Engineer: The target is a phage gp6-like head-tail connector protein from Burkholderiaceae: MSDLITLAQAKAQLRITDTDSDTELADLIMAASAIVVGYLKTEAAATYTAATVPAHIRTSVLLVLASLYEDREGANDPIGPAVQSLLMRDRDPALV

The starting nanobody, numbered sequentially, is: QLQLVESGGGLVQAGGSMRLSCAASGFTYPYWMGWHRQAPGKQRELVAKIVAGSTYYDDSVKGRFTISRDNTKNTVYLQMNSLKVEDTAVYYCAARVYRDLSWTDYWGQGTQVTVSS

Here is the predicted structure of the unmutated complex.
């Protein structure tokens, strides 16, 4: 599974302009990508890259990234209503 | 099956060093991993954790312990230097994973670390 957003995109989302957080952001990008791919549970989602990912899924990864950035301990659900709405049609429709 | 397996514990002289390892098998990507410890008659306490590349240490171990993580193997390490008798405890590996619309914490069985004077 590849990262679904770039470091530049993550920095733009968070309005970060320096390089001090680059290592932290690389890990958050991986975490956010994995969370969204796992939420979708589709084989297609597992094959996306930052270059191929549909825009609404990329937006979802950016929102999850921002949630994790503000909630490093993982106390709150990073898949909020906005992300659920963006991904509703793409999530595996299996009965469970 | 999701499993955390600790290794590396044992008996060591005060002033010595020891490295603990914890392998997370069956996990896709643990969000954070870390170590807690519990001395006899005391509450389990956080020792160190890695969250999104950032490390956190209890004040009692800062400068002596180093946590590191190999994300390709889902393995976390705790290098313990300048060990003291008060470091004697059962050390537990922990991981937090996002699954099934919630955060879930997993714990290993623990590995004994005994520091003799």
């Amino acid at each position: 599974m590849s990262d679904l957003i770039t470091l530049a995109q993550a920095k733009a989302q968070l309005r970060i302009t320096d390089t001090d957080s680059d290592t932290e952001l690389a890990d958050l990008i991986m975490a956010a990508s994995a969370i969204v791919v796992g939420y979708l549970k589709t084989e297609a989602a597992a094959t996306y890259t930052a270059a191929t990912v549909p825009a609404h899924i990329r937006t979802s990864v950016l929102l999850v990234l921002a949630s994790l950035y503000e909630d490093r301990e993982g106390a709150n659900d990073p898949i909020g209503p906005a992300v659920q709405s963006l991904l509703m049609r793409d999530r595996d429709p299996a009965l469970v | 099956q999701l499993q955390l397996v600790e290794s590396g514990g044992g008996l060591v002289q005060a002033g010595g060093s020891m490295r603990l390892s914890c392998a997370a098998s069956g996990f896709t990507y643990p969000y954070w991993m870390g170590w807690h410890r519990q001395a006899p008659g005391k509450q389990r306490e956080l020792v160190a954790k890695i969250v999104a590349g950032s490390t956190y240490y209890d004040d009692s171990v800062k400068g002596r312990f180093t946590i590191s993580r190999d994300n390709t193997k889902n393995t976390v390490y705790l290098q313990m230097n300048s060990l003291k008798v008060e470091d004697t405890a059962v050390y537990y590996c922990a991981a937090r994973v996002y699954r099934d619309l919630s955060w879930t914490d997993y714990w290993g069985q623990g590995t004994q670390v005994t520091v003799s004077s």

Analyst: Every structure and binding outcome here is a computed prediction, not a measurement.

Engineer: Binder Tyr31 rests against target Ala31, Leu68 and Arg72 and hydrogen-bonds to Arg72's backbone. After Tyr31Asp, does predicted binding go down?

Analyst: Yes, it goes down, and no reliable pose emerges. A short carboxylate probably cannot replace the ring's packing.

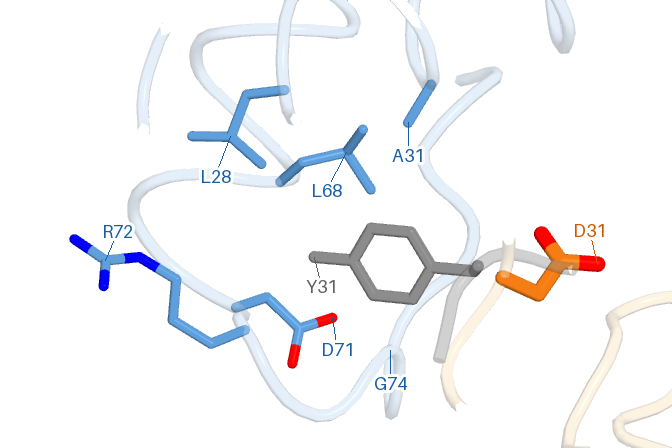
Tyr31Asp overlaid on the earlier pose, with the old side chain gray, the new one orange, and target residues, including Leu68 and Arg72, blue. These views use one predicted model apiece and draw its polar contacts as dashes; some don't hold up in repeat predictions, and the text doesn't count them.

Engineer: Binder Val51 touches target Arg72, and binder Gly53's backbone hydrogen-bonds to target Asp27. Good or bad for binding: Val51Thr with Gly53Val?

Analyst: Bad, in the prediction, with the placement uncertain. Valine may strain the loop, but either substitution could be responsible.

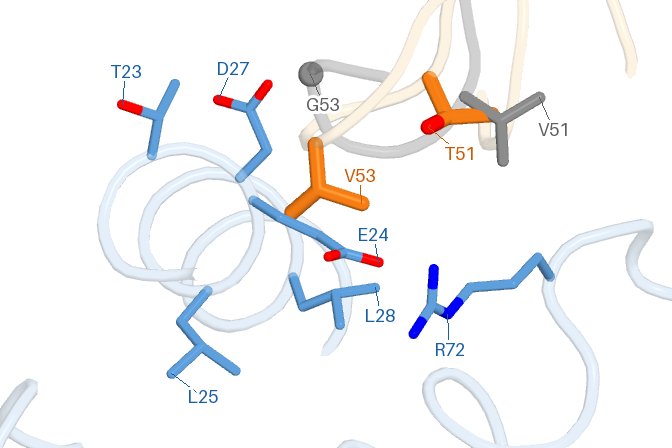
Val51Thr and Gly53Val overlaid on the earlier pose, near target Asp27 and Arg72.

Engineer: In CDR3, Arg96 hydrogen-bonds to the target backbone at Glu73 and Gly74. Is Arg96Leu worse at binding than the current lead?

Analyst: Yes, it is predicted to be worse, with no dependable pose. Leucine's side chain cannot donate those bonds, which likely matters.

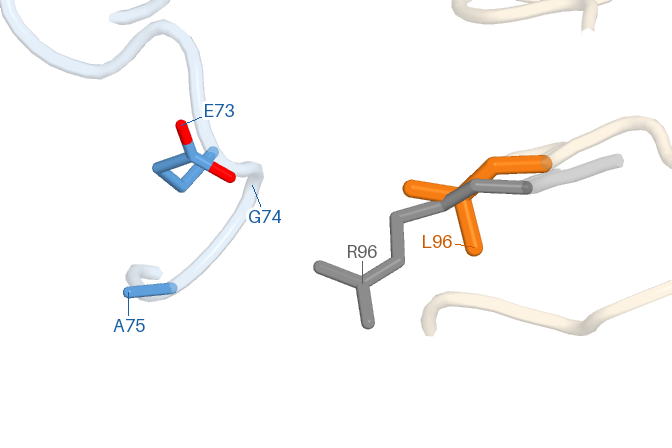
Arg96Leu beside target Glu73, Gly74 and Ala75.

Engineer: Binder Leu101 touches target Tyr39. If I introduce Leu101Gly with Tyr31Phe, removing the hydroxyl that bonds to target Arg72, does predicted binding go down?

Analyst: No, it holds steady, and the current lead stays. Phe31 meets target Leu68, Arg72 and Gly74, while Gly101 only grazes target Asp77. This suggests the ring matters more than its hydroxyl.

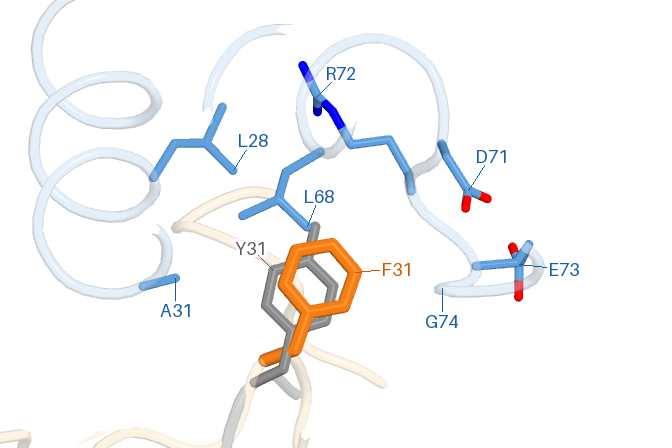
Tyr31Phe among target Leu68, Arg72 and Gly74.

Engineer: In CDR2, Ala52 contacts target Leu28. After Ala52His, does modelled binding fall?

Analyst: No, it stays level, so histidine is not kept. It touches target Asp27 and Leu28, and binder Tyr31 gains contacts too, without evident benefit.

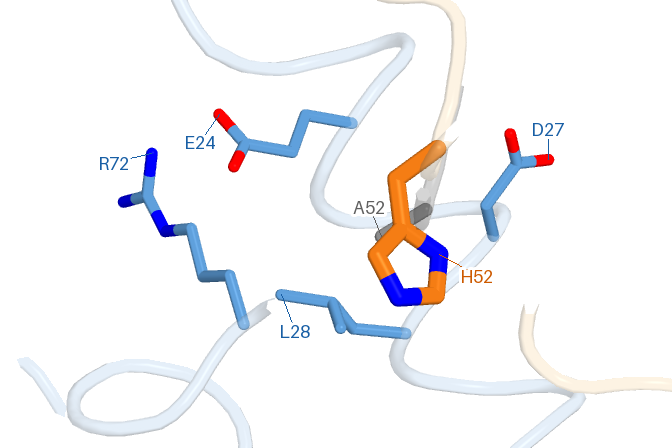
Ala52His near target Asp27 and Leu28.

Engineer: Binder Tyr29 lies against target Met30 and Ala31, while binder Arg96 holds the target's loop backbone. Good or bad: Tyr29Ile with Arg96Tyr?

Analyst: Bad for predicted binding, and the pose is unresolved. Lost aromatic packing or lost backbone bonds could each explain it.

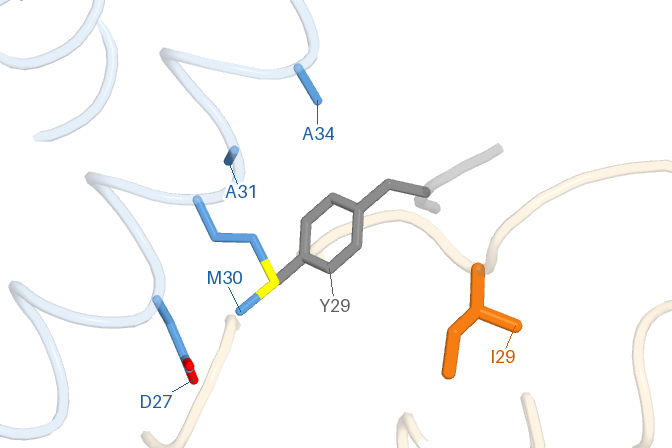
Tyr29Ile overlaid on the earlier pose, near target Met30 and Ala31.

Engineer: Binder Thr28 has no steady contact, and Ala52 still touches target Leu28. Is Thr28His with Ala52Arg worse than the current lead?

Analyst: No, it is predicted to bind better, and both carry forward. His28 meets target Ala34. Arg52 forms a salt bridge with target Glu24 and hydrogen-bonds to the target backbone at Leu68 and Tyr69. Its own backbone takes over binder Gly53's bond to target Asp27. That network plausibly outweighs repulsion from nearby target Arg72, though neither substitution is isolated here.

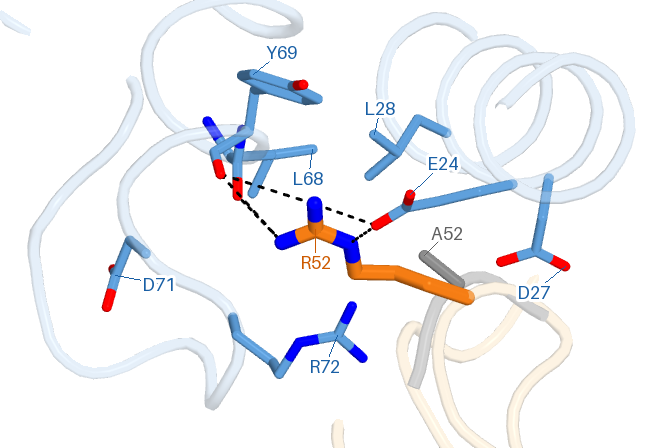
Ala52Arg among target Glu24, Asp27, Leu68, Tyr69 and Arg72.

Engineer: So if I introduce Arg96His, replacing the arginine bonded to target Glu73 and Gly74, does predicted binding go down?

Analyst: No, it rises sharply, making this the current lead. His96 keeps both backbone bonds and also nestles against target Gly74. A compact donor probably fits this loop better than a long, flexible one.

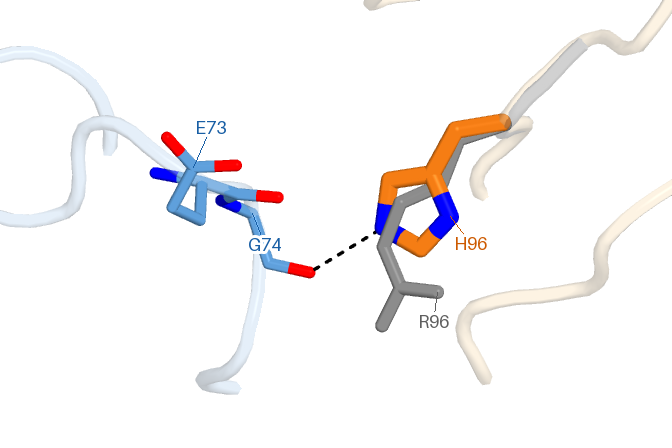
Arg96His beside target Glu73 and Gly74.

Engineer: Binder Arg52 bridges to target Glu24, and Leu101 leans on target Tyr39. After Arg52Ile with Leu101Trp, does expected binding drop?

Analyst: Yes, steeply, and no trustworthy pose remains. Isoleucine cannot supply arginine's polar network and tryptophan may crowd its site, but their effects cannot be separated.

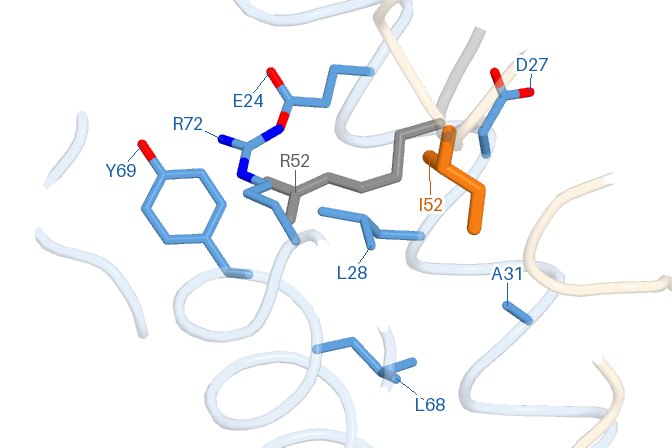
Arg52Ile near target Glu24, Leu28 and Tyr69.

Engineer: In CDR3, Tyr98 covers target Ile35, Asp77, Pro78 and Ile79, hydrogen-bonding to Asp77. Good or bad: Tyr98Ala?

Analyst: Very bad for predicted binding. Alanine reaches only target Ile35. Binder Asp100 and Leu101 pick up target Arg91 and Gln84, respectively, but apparently cannot make up for uncovering that largely hydrophobic patch.

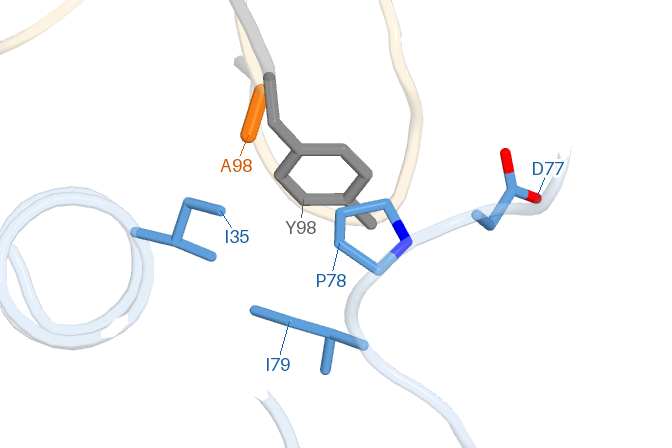
Tyr98Ala facing target Ile35, Asp77, Pro78 and Ile79.

Engineer: Binder Tyr31 now bonds to the target backbone at Asp71 and Arg72, while Val51 just brushes target Arg72. Is Tyr31Arg with Val51Ala worse than the current lead?

Analyst: Yes, far worse in the prediction. Arg31 keeps those bonds and adds one to target Leu68, which binder Arg52 loses. Ala51 still skims target Arg72. Losing the ring and placing a positive charge beside that arginine may hurt, although Val51Ala could contribute.

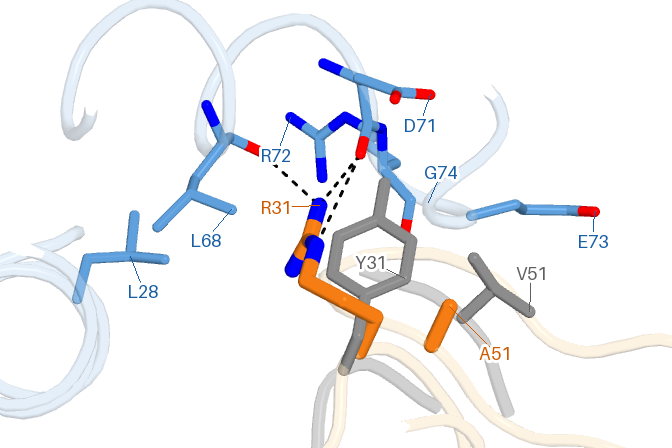
Tyr31Arg and Val51Ala near target Leu68, Asp71 and Arg72, with the old binder overlaid on the new pose.

Engineer: In CDR2, Tyr56 makes no consistent target contact. If I introduce Tyr56Asp, does computed binding go down?

Analyst: No, it goes up, and the substitution joins the current lead. Asp56 forms a salt bridge with target Arg72, which seems worth the cost of approaching negatively charged target Glu73.

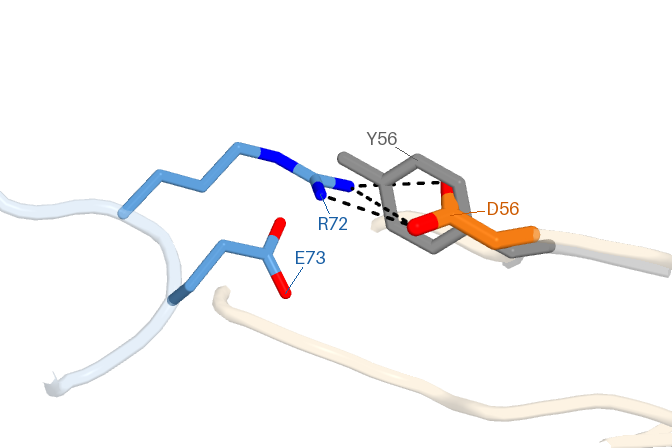
Tyr56Asp beside target Arg72 and Glu73.

Engineer: Binder Tyr31's ring sits among target Ala31, Leu68 and the Arg72 loop. After Tyr31Lys alone, does predicted binding fall?

Analyst: Yes, a long way. Lys31 bonds to the target backbone at Leu68 and Asp71 but loses the packing against target Ala31, Leu68 and Gly74. Hydrogen bonds seem a poor replacement for a neutral aromatic ring here.

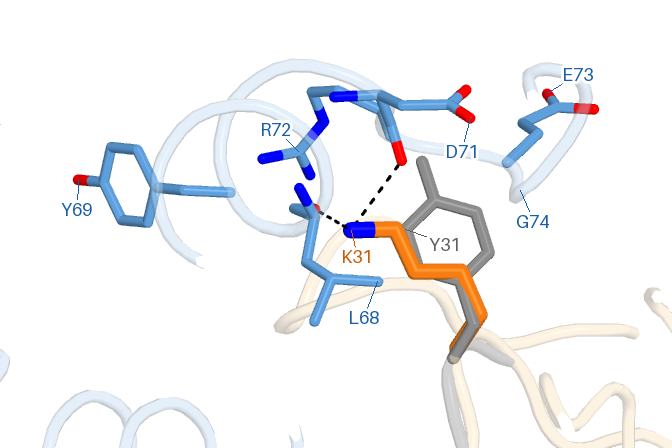
Tyr31Lys near target Leu68, Asp71 and Arg72, with the old binder overlaid on the new pose.

Engineer: Binder His96 touches target Gly74 and bonds to its backbone. Good or bad: His96Trp?

Analyst: Very bad for modelled binding, with no convincing pose. Tryptophan can donate a hydrogen bond but is probably too bulky here.

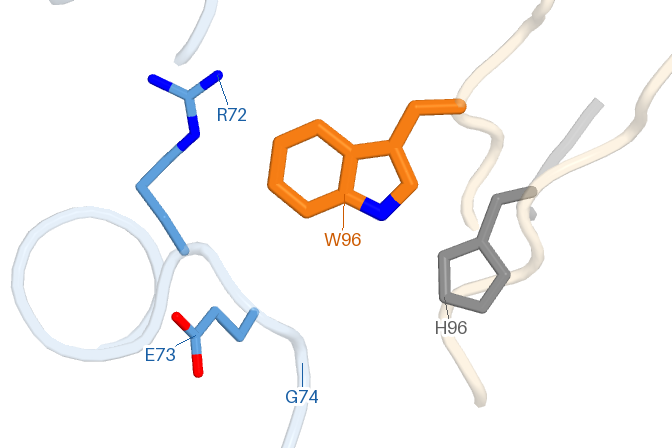
His96Trp beside target Arg72, Glu73 and Gly74.

Engineer: Binder Arg52 links target Glu24 with the target backbone at Leu68 and Tyr69. Is Arg52Phe worse than the current lead?

Analyst: Yes, predicted binding is far worse, and the binder cannot be placed reliably. Phenylalanine offers bulk without charge or side-chain donors, suggesting that arginine's polar interactions are what count.

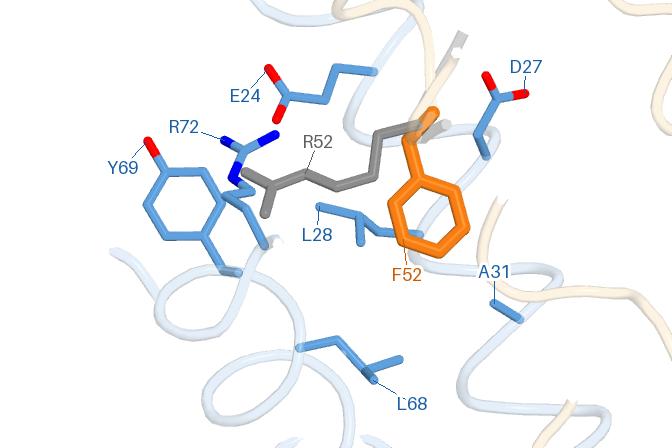
Arg52Phe among target Glu24, Leu68 and Tyr69.

Engineer: In CDR2, Ser54 only grazes target Arg72. If I introduce Ser54Tyr, does expected binding go down?

Analyst: Yes, it drops. Tyr54 hydrogen-bonds to target Glu24 and lies against target Arg72, but binder Arg52 loses its backbone bond to target Asp27. The ring may disturb its neighbor, though the contacts do not clearly explain the drop.

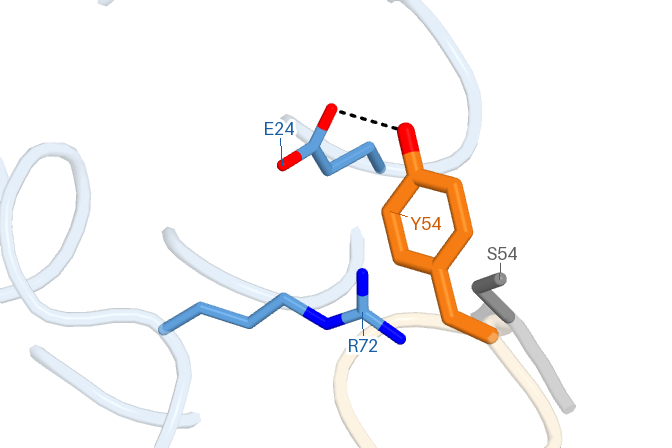
Ser54Tyr near target Glu24 and Arg72.

Engineer: In CDR1, His28 rests on target Ala34. After His28Leu, does predicted binding go down?

Analyst: No, it goes up instead, and leucine is kept. It reaches both Ala34 and Val37 on the target helix, a nonpolar surface that likely prefers a hydrophobic partner.

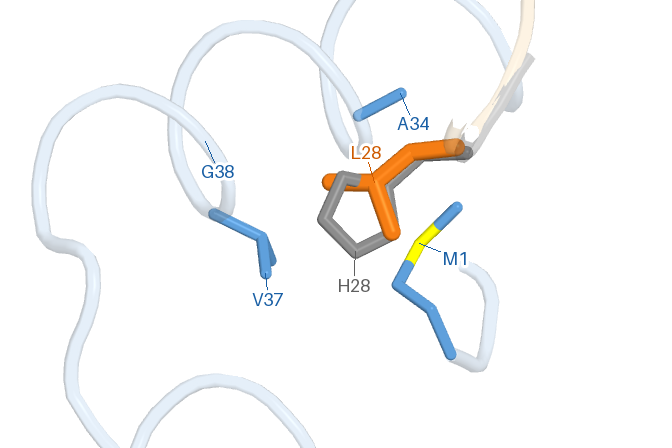
His28Leu near target Ala34, Val37 and Gly38.

Engineer: Which design comes out best overall?

Analyst: The one carrying Thr28Leu, Ala52Arg, Tyr56Asp and Arg96His, which has a confidently modelled interface and is predicted to bind far better than the start: QLQLVESGGGLVQAGGSMRLSCAASGFLYPYWMGWHRQAPGKQRELVAKIVRGSTDYDDSVKGRFTISRDNTKNTVYLQMNSLKVEDTAVYYCAAHVYRDLSWTDYWGQGTQVTVSS

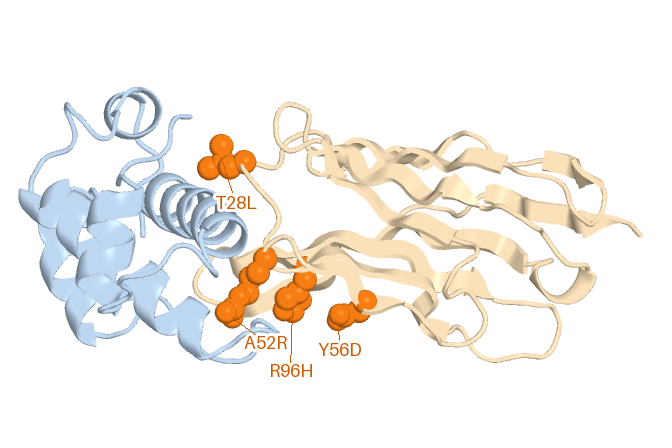
The final complex, with the target pale blue, the binder pale orange and the side chains that differ from the start as orange spheres.

Engineer: What does this target want from a binder?

Analyst: The predictions favor aromatic rings at binder positions 31 and 98, covering the target around Leu68 and Pro78, and a compact donor, histidine, at 96 for the target's loop backbone. They also favor matched charges, with binder Arg52 facing target Glu24 and binder Asp56 facing target Arg72, and a hydrophobic residue at binder position 28.

Binder Tyr29 lies along the target helix, Trp103 against the target loop, and Lys49 and Asp100 pair with target Glu73 and Lys41, though no step isolates their contributions. The predictions argue against charge at binder position 31, hydrophobic replacements at 52, leucine or large rings at 96, truncation at 98, and tyrosine at 54.